Substitutions in a minibinder against a bacterial DJ-1/PfpI family protein

The target was a bacterial protein of the DJ-1/PfpI family, or possibly one domain of it. Its site combined a strand available for backbone pairing with a largely hydrophobic surface on the neighbouring helices.

Target sequence: MNLTEKKKPIAAICVGSLAVAKSGVLKGRKGTTYRFPGNSRQAQMRSLGVQVNAQSRIIEDQNIITSSSPETALDVAFRLLEKLTTTQNMLELKTRMGFSTD

Starting binder, 92 residues: MSIAEKVKKIIKEILKEFSDDDMDVLKKILQLLLNAFKAAAESGSGGAVFAKDSEDDNKLILKIGDDVFIIDLNKRKVEVENDEDLFEKYLQ

In silico complex, binder last:
């Protein structure tokens, strides 16, 4: 009911993305979850009313980041840090830790 | 020691080293996130959820499997609950 209220970031990795969908906050929104041939989790998320993109590693819809595999963990973490603070702060941290910012 | 107790111990250790330096805080939050992933892999859950409390800017919420970790950055404390309804409330 609250219009324009600032929403806090949510970030989920792999199967955790389905838990976010099960809470109802992703209904009608974009997302992804654990992706593996023959696994039903993408279909389960779709059945919860989420616009699932099975081809994407990471999907960000407003305040919510969801991802498809454990290999996305570091990328999701940096994207979350960007949302919690600023792009410049996140990029500075990446540089200090020796990551490429290209 | 249970997975939840192991994760709680790791979070407590990271919180002890928190400082007022903004970049150090970001590094510690990154450490929390990466340790959550490791714990999720060890528990067999395959994933984790991180959220910020909508009503308290100093509280971070971390779910690994059925365990919900409530992290208070100001008090440098962590509590563990096994409560899916509580987790879903934090997401709203």
């Amino acid at each position: 009911m609250n219009l324009t209220e600032k929403k806090k970031p949510i970030a989920a990795i792999c199967v955790g993305s389905l838990a976010v969908a099960k809470s109802g906050v992703l209904k009608g929104r974009k997302g992804t979850t654990y992706r593996f041939p023959g696994n039903s989790r993408q279909a389960q998320m779709r059945s919860l009313g989420v616009q699932v993109n099975a081809q994407s590693r990471i999907i960000e819809d407003q305040n919510i980041i969801t991802s498809s595999s454990p290999e996305t963990a570091l990328d999701v973490a940096f994207r979350l840090l960007e949302k919690l603070t600023t792009t410049q702060n996140m990029l500075e941290l990446k540089t200090r830790m020796g990551f490429s910012t290209d | 020691m249970s997975i939840a107790e192991k994760v709680k111990k790791i979070i407590k250790e990271i919180l002890k080293e928190f400082s007022d330096d903004d970049m150090d805080v970001l590094k510690k939050i990154l450490q929390l996130l990466l340790n959550a992933f490791k714990a999720a892999a060890e528990s067999g859950s395959g994933g984790a959820v991180f959220a910020k409390d909508s009503e308290d800017d100093n509280k971070l919420i971390l779910k690994i499997g059925d365990d919900v970790f409530i992290i208070d950055l100001n008090k440098r404390k962590v509590e563990v609950e096994n409560d899916e309804d509580l987790f879903e409330k934090y997401l709203q």

Binder helix 2, from M23 to F37, lay against the target helices spanning A73 to M97. Binder strand 1 paired with the target backbone at P9, A11 and I13, while binder helix 3 met target I10, A19, V20 and S23. All structures and binding effects here were computed rather than measured, and they may be mistaken. Each candidate was made by substitution in the incumbent, the best binder up to that point.

1. The L34I/D53Q/E88R candidate was predicted to bind about as well as the starting design. In binder helix 2, isoleucine preserved leucine's hydrophobic contact with target L74, and in helix 3, arginine rested against target S23 as glutamate had. Binder loop residue 53 lost only a marginal contact with target K8. The starting design remained the incumbent.

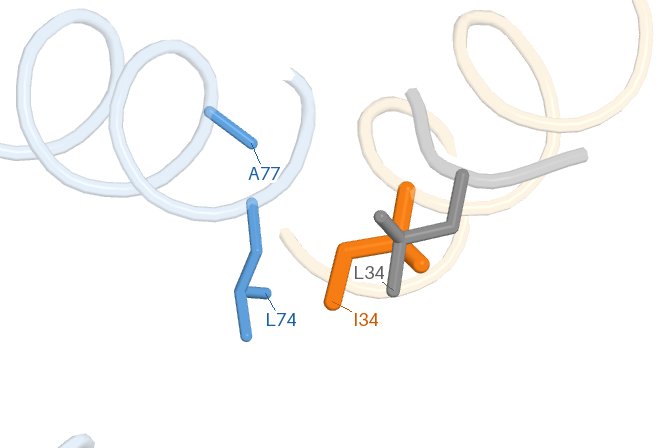
Binder substitution L34I is shown beside target L74 and A77, with the old side chain gray, the new one orange and target residues blue. These views use one predicted model apiece and draw its polar contacts as dashes; some don't hold up in repeat predictions, and the text doesn't count them.

2. Predicted affinity following L26A turned out higher. This helix 2 leucine had lain against target T85 and N89, whereas alanine kept only N89. Meanwhile, binder L30 and F37 both gained contact with target A77, suggesting that the smaller side chain let the helix settle differently. This candidate became the incumbent.

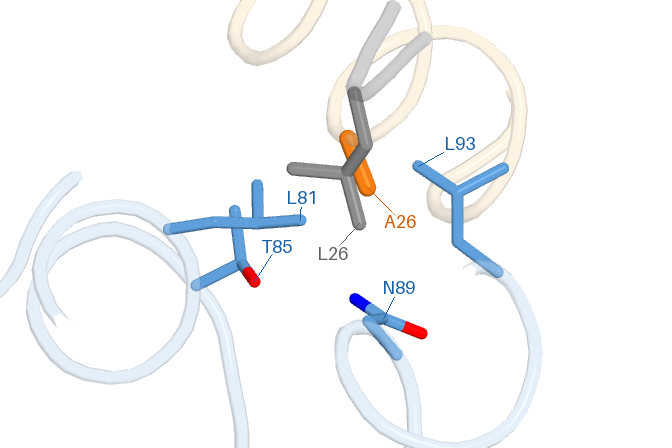
L26A is shown with target L81, T85, N89 and L93.

3. A26G/D57S probably left the binder holding the target less tightly, according to the prediction. Glycine only grazed target N89 and its neighbours, and serine in the binder loop lost the salt bridge that aspartate had made with target K8. Either the missing charge pair or glycine's poor helix propensity could have been responsible. Neither substitution was kept.

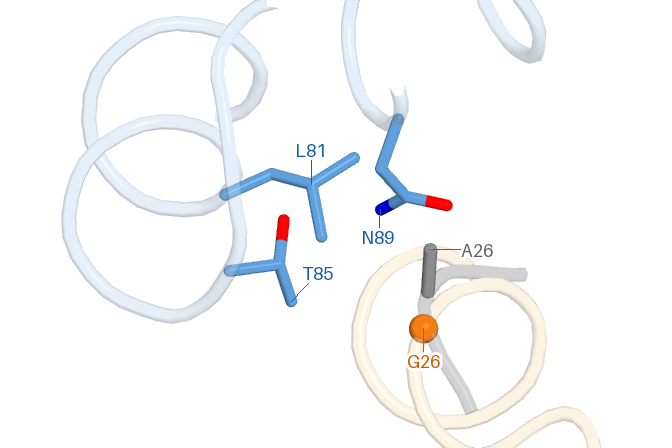
A26G is shown with target L81, T85 and N89.

4. With S54N, modelled binding was essentially unaffected. The binder's loop serine had scarcely reached target K8, while the longer asparagine formed a hydrogen bond to its backbone. An exposed hydrogen bond competes with water, which may explain the lack of benefit. The incumbent stood.

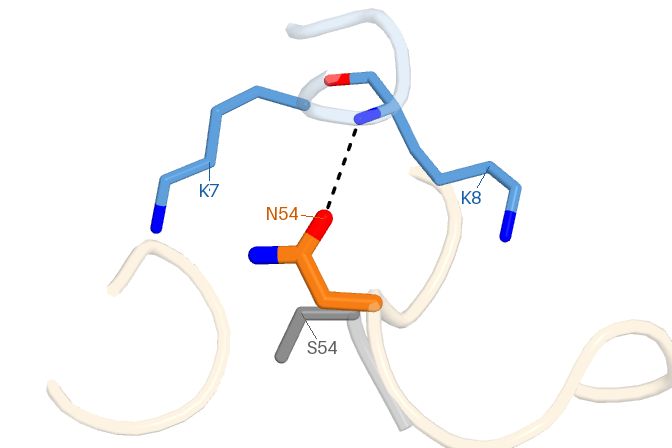
S54N is shown with target K7 and K8.

5. With L34V/Q92T included, the binder was expected to underperform the incumbent. The shorter valine in helix 2 hardly reached target L74. At the binder's C terminus, threonine lost glutamine's hydrogen bond to the backbone of target S23 and merely brushed target V25. Lost reach at either position might have mattered, and both substitutions were dropped.

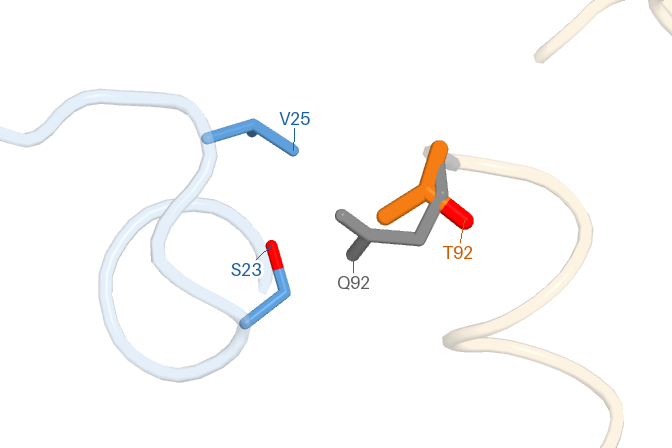
Q92T is shown with target S23 and V25.

6. The L33Y/L34M candidate was computed to be about as able to bind as the incumbent. In binder helix 2, tyrosine retained target A77 and L80, added I13, A73 and V76, and hydrogen-bonded to the A73 backbone. However, methionine only skimmed target L74, and binder L30 lost target A77 and F78. Gains and losses may have cancelled, and the pair was set aside.

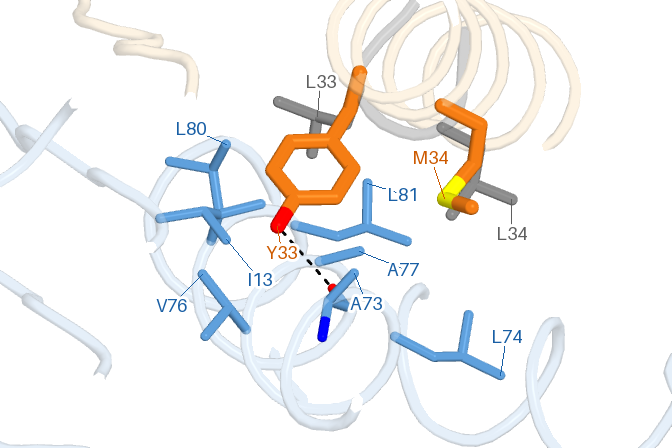
L33Y/L34M is shown with target I13, A73, L74, V76, A77, L80 and L81.

7. Computed affinity after L34D came out lower. Leucine in binder helix 2 had nestled against target L74, but aspartate made no lasting contact with the target. A short, charged side chain presumably suited this hydrophobic patch poorly, since burying a carboxylate means stripping away its water. The incumbent kept L34.

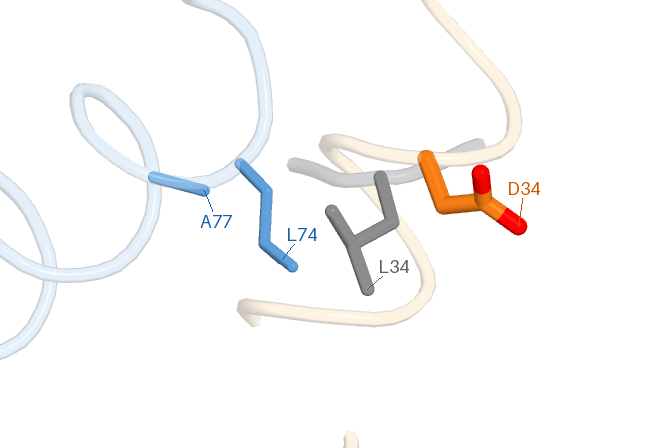
L34D is shown with target L74 and A77.

8. M23L was predicted to leave the binder holding on about as tightly. Both side chains, early in helix 2, lay against target N89, E92 and L93, so leucine appeared to be an equivalent hydrophobic filler. A new hydrogen bond from binder D22 to target N89 brought no evident net advantage, and M23 stayed.

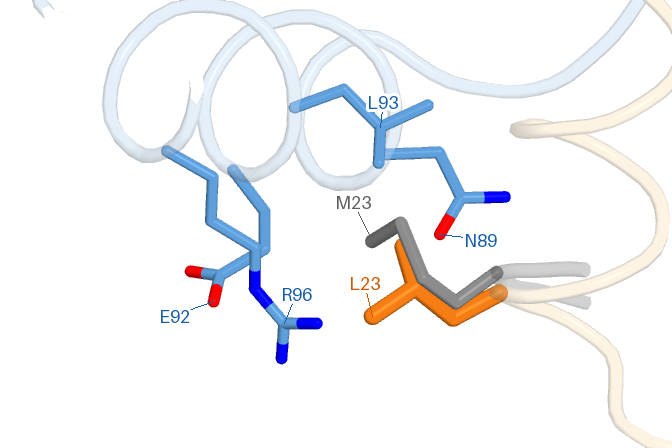
M23L is shown with target N89, E92, L93 and R96.

9. With K52Q/S54N, predicted binding improved. Lysine in binder strand 1 had placed a positive charge near target K8. Neutral glutamine kept the backbone pairing with target P9 and contact with K8, while trading target L3 for L84. Binder N54 again bonded to the target K8 backbone. Because S54N alone had made little difference, the comparison pointed to K52Q, plausibly through relief of charge repulsion, although it may have needed N54 alongside. Both substitutions entered the incumbent.

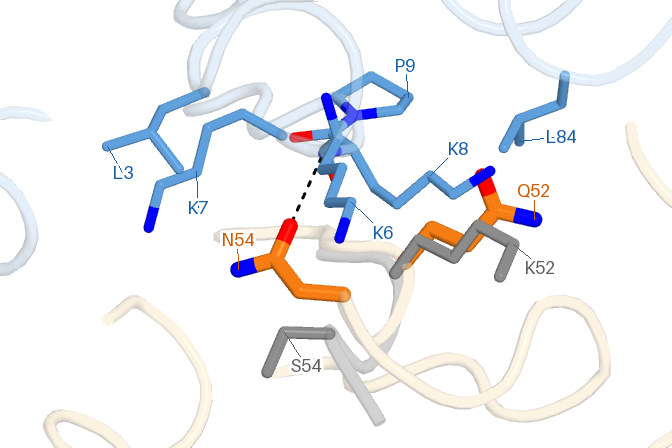
K52Q/S54N is shown with target L3, K6, K7, K8, P9 and L84.

10. Carrying A48L/N54I/Q92V, the binder was expected to fall behind the incumbent. Leucine in strand 1 kept the backbone pairing with target I13 and added packing there. In the loop, isoleucine could bond to target K8 only through its own backbone, and the terminal valine lost hydrogen bonds to target K7 and S23. The polar losses may have outweighed the extra packing, and none of the substitutions was retained.

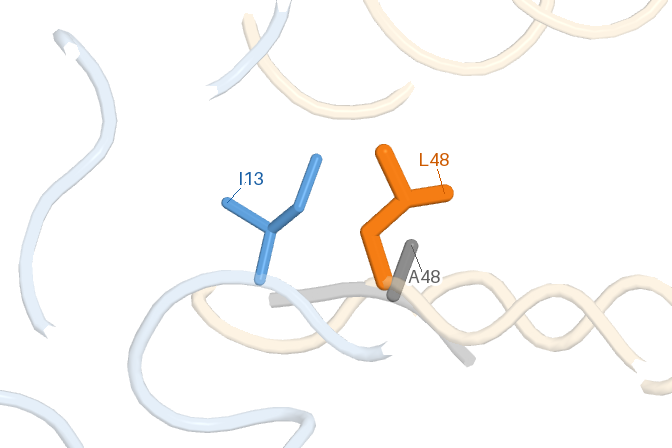
A48L is shown with target I13.

11. The L30F candidate was modelled as binding about equally well. Leucine in binder helix 2 had contacted target F78, while phenylalanine also reached target A77, L81, L93 and M97. Binder K27 lost its contact with target L93. The hydrophobic surface apparently accommodated a ring without rewarding it, so the incumbent kept L30.

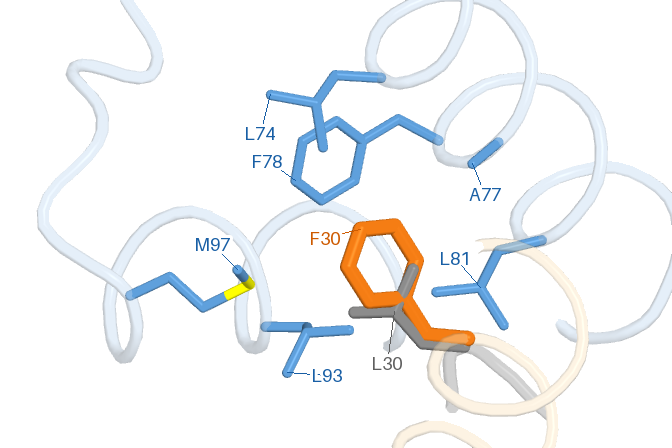
L30F is shown with target L74, A77, F78, L81, L93 and M97.

12. Predicted affinity following F87P was lower. Phenylalanine in binder helix 3 had rested on target A19, whereas proline found no stable partner, and neighbouring binder E88 lost its packing against target S23. Proline lacks the backbone amide hydrogen used in helical bonding, so it may also have distorted the helix. The substitution was discarded.

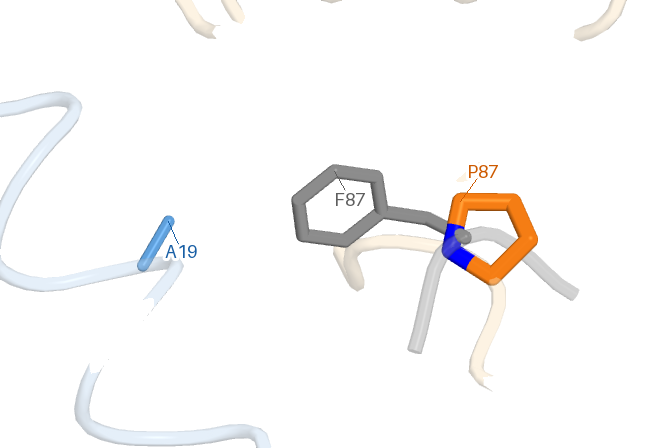
F87P is shown with target A19.

13. F50L/L91A left the binder gripping far less tightly in the prediction. Leucine in strand 1 preserved the backbone pairing with target A11 and contact with L80, but lost target L84. Alanine in helix 3 gave up target I10 and V20. Shrinking both hydrophobic side chains probably left the interface underpacked, though their shares could not be separated. The incumbent was unchanged.

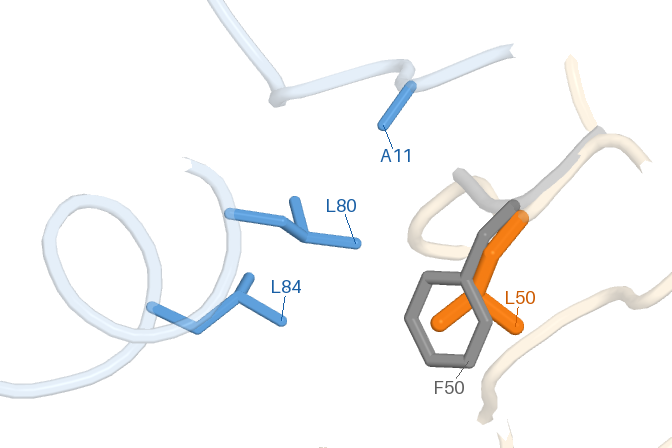
F50L is shown with target A11, L80 and L84.

14. With L30A, computed binding suffered greatly. Alanine in helix 2 touched target L81 but no longer reached F78. Binder M23 and I29 also lost contacts, and binder Q52 lost its backbone pairing with target P9. Together with the tolerance for phenylalanine, this suggested that position 30 needed a substantial hydrophobic side chain to seat the helix. L30 was retained.

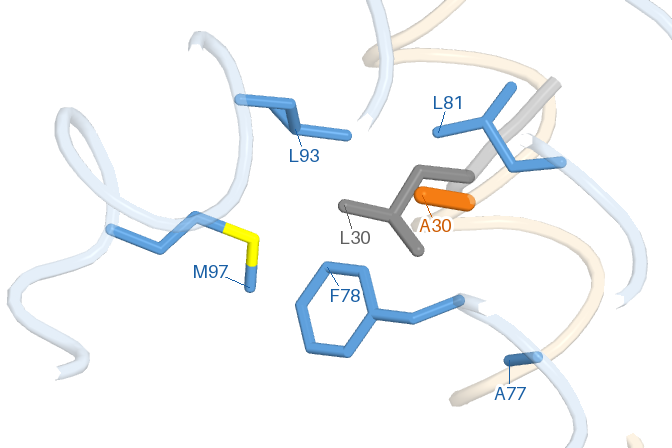
L30A is shown with target A77, F78, L81, L93 and M97.

15. With Q52F in place, the binder was expected to bind less well than the incumbent. Phenylalanine still lay against target K8, P9 and L84, but the strand's backbone bond to P9 disappeared, as did the bond from binder N54 to target K8. Being uncharged was evidently not enough here, perhaps because the bulky ring disturbed strand pairing. Q52 stayed.

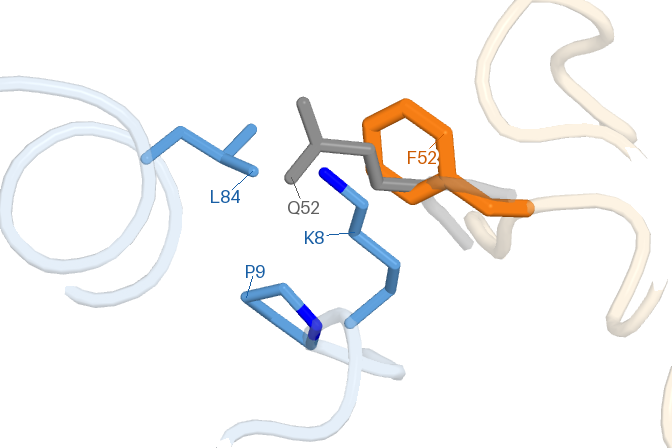
Q52F is shown with target K8, P9 and L84.

16. The A26L/L33I/A51K candidate was predicted to be better able to bind the target. In helix 2, the restored leucine regained target T85, and isoleucine kept target A77 and L80. In strand 1, lysine contacted target I10 as alanine had. Binder L30 also gained target A77 and M97. Since removing L26 had helped earlier, its value may have depended on its neighbours, or the other substitutions may have outweighed a cost. No single change could be credited, and all three entered the incumbent.

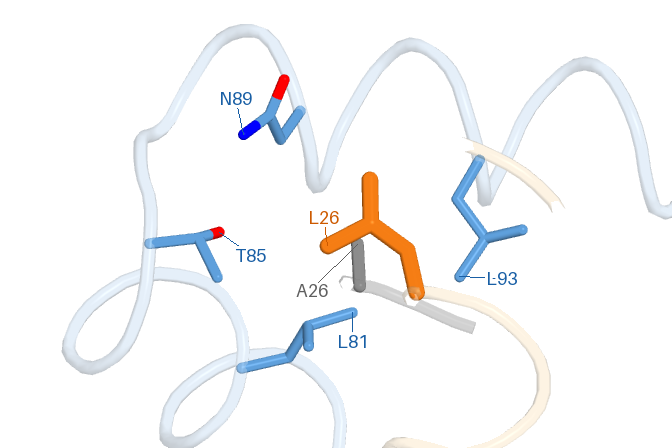
A26L is shown with target L81, T85, N89 and L93.

17. Modelled affinity following F87P, now made in the new incumbent, turned out far lower. Neither phenylalanine nor proline made a steady target contact in this background, so direct contacts did not explain the drop. Disruption of binder helix 3 or its packing within the fold would fit both proline results. F87 was kept.

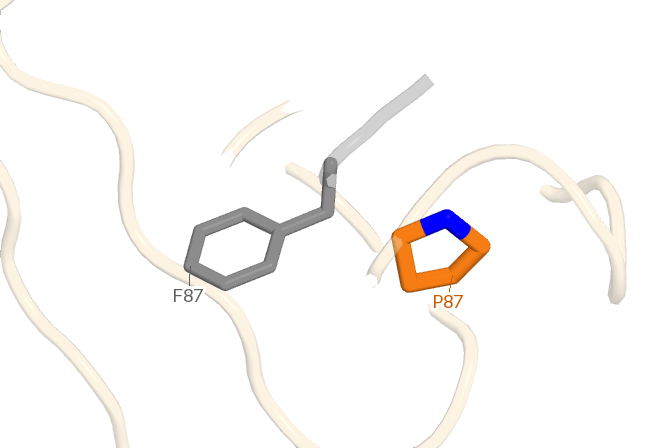
F87P is shown with no target residue close enough to be drawn.

18. K27V/E88Q was predicted to leave the binder attached far less tightly. Lysine in helix 2 had leaned on target L93, which valine hardly reached, while glutamine in helix 3 made firmer contact with target S23 than glutamate had. Binder L60 lost target L84. These modest shifts did not readily explain so large a decline, although valine's low helix propensity may have contributed. Neither substitution was adopted.

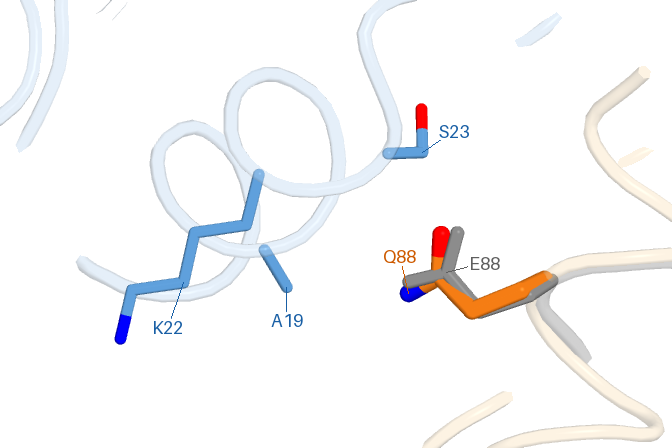
E88Q is shown with target A19, K22 and S23.

The best design overall was candidate 16, which was predicted to bind far better than the start and had a confidently modelled interface. It carried L33I/A51K/K52Q/S54N, position 26 having returned to leucine.

Final binder: MSIAEKVKKIIKEILKEFSDDDMDVLKKILQLILNAFKAAAESGSGGAVFKQDNEDDNKLILKIGDDVFIIDLNKRKVEVENDEDLFEKYLQ

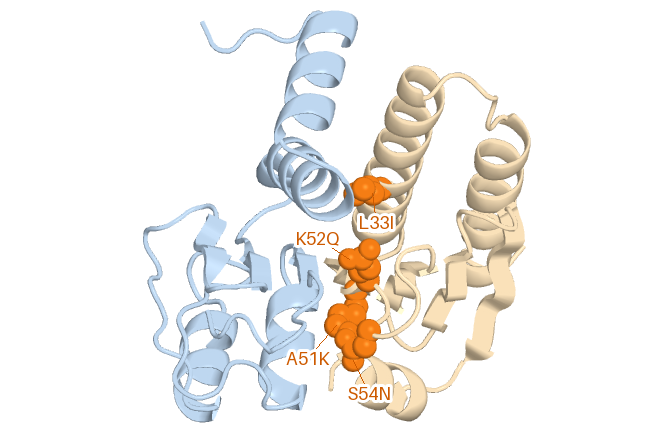
The whole final complex is shown with the target pale blue, the binder pale orange and the side chains that differ from the start as orange spheres.

The predictions favored a hydrophobic face on binder helix 2, laid against the target surface from L74 to M97. Binder position 30 needed bulk, with leucine or phenylalanine serving, and position 34 suited leucine or isoleucine reaching target L74. Binder position 23 accepted methionine or leucine, and position 33 accommodated leucine, isoleucine or tyrosine in the combinations tried. Both alanine and leucine at binder position 26 appeared in improved designs.

Along the target strand, the predictions favored intact backbone pairing through binder positions 48, 50 and 52, with neutral, polar glutamine at 52 beside target K8, accompanied by binder N54. They also favored keeping the large hydrophobic pair of binder F50 and L91. Binder changes to avoid were alanine at 30, aspartate at 34, phenylalanine at 52 and proline at 87. Replacing binder K27, D57 or Q92, or placing glycine at 26, also warranted caution, though these were tried only in combination. Additional contacts alone did not reliably improve predicted binding.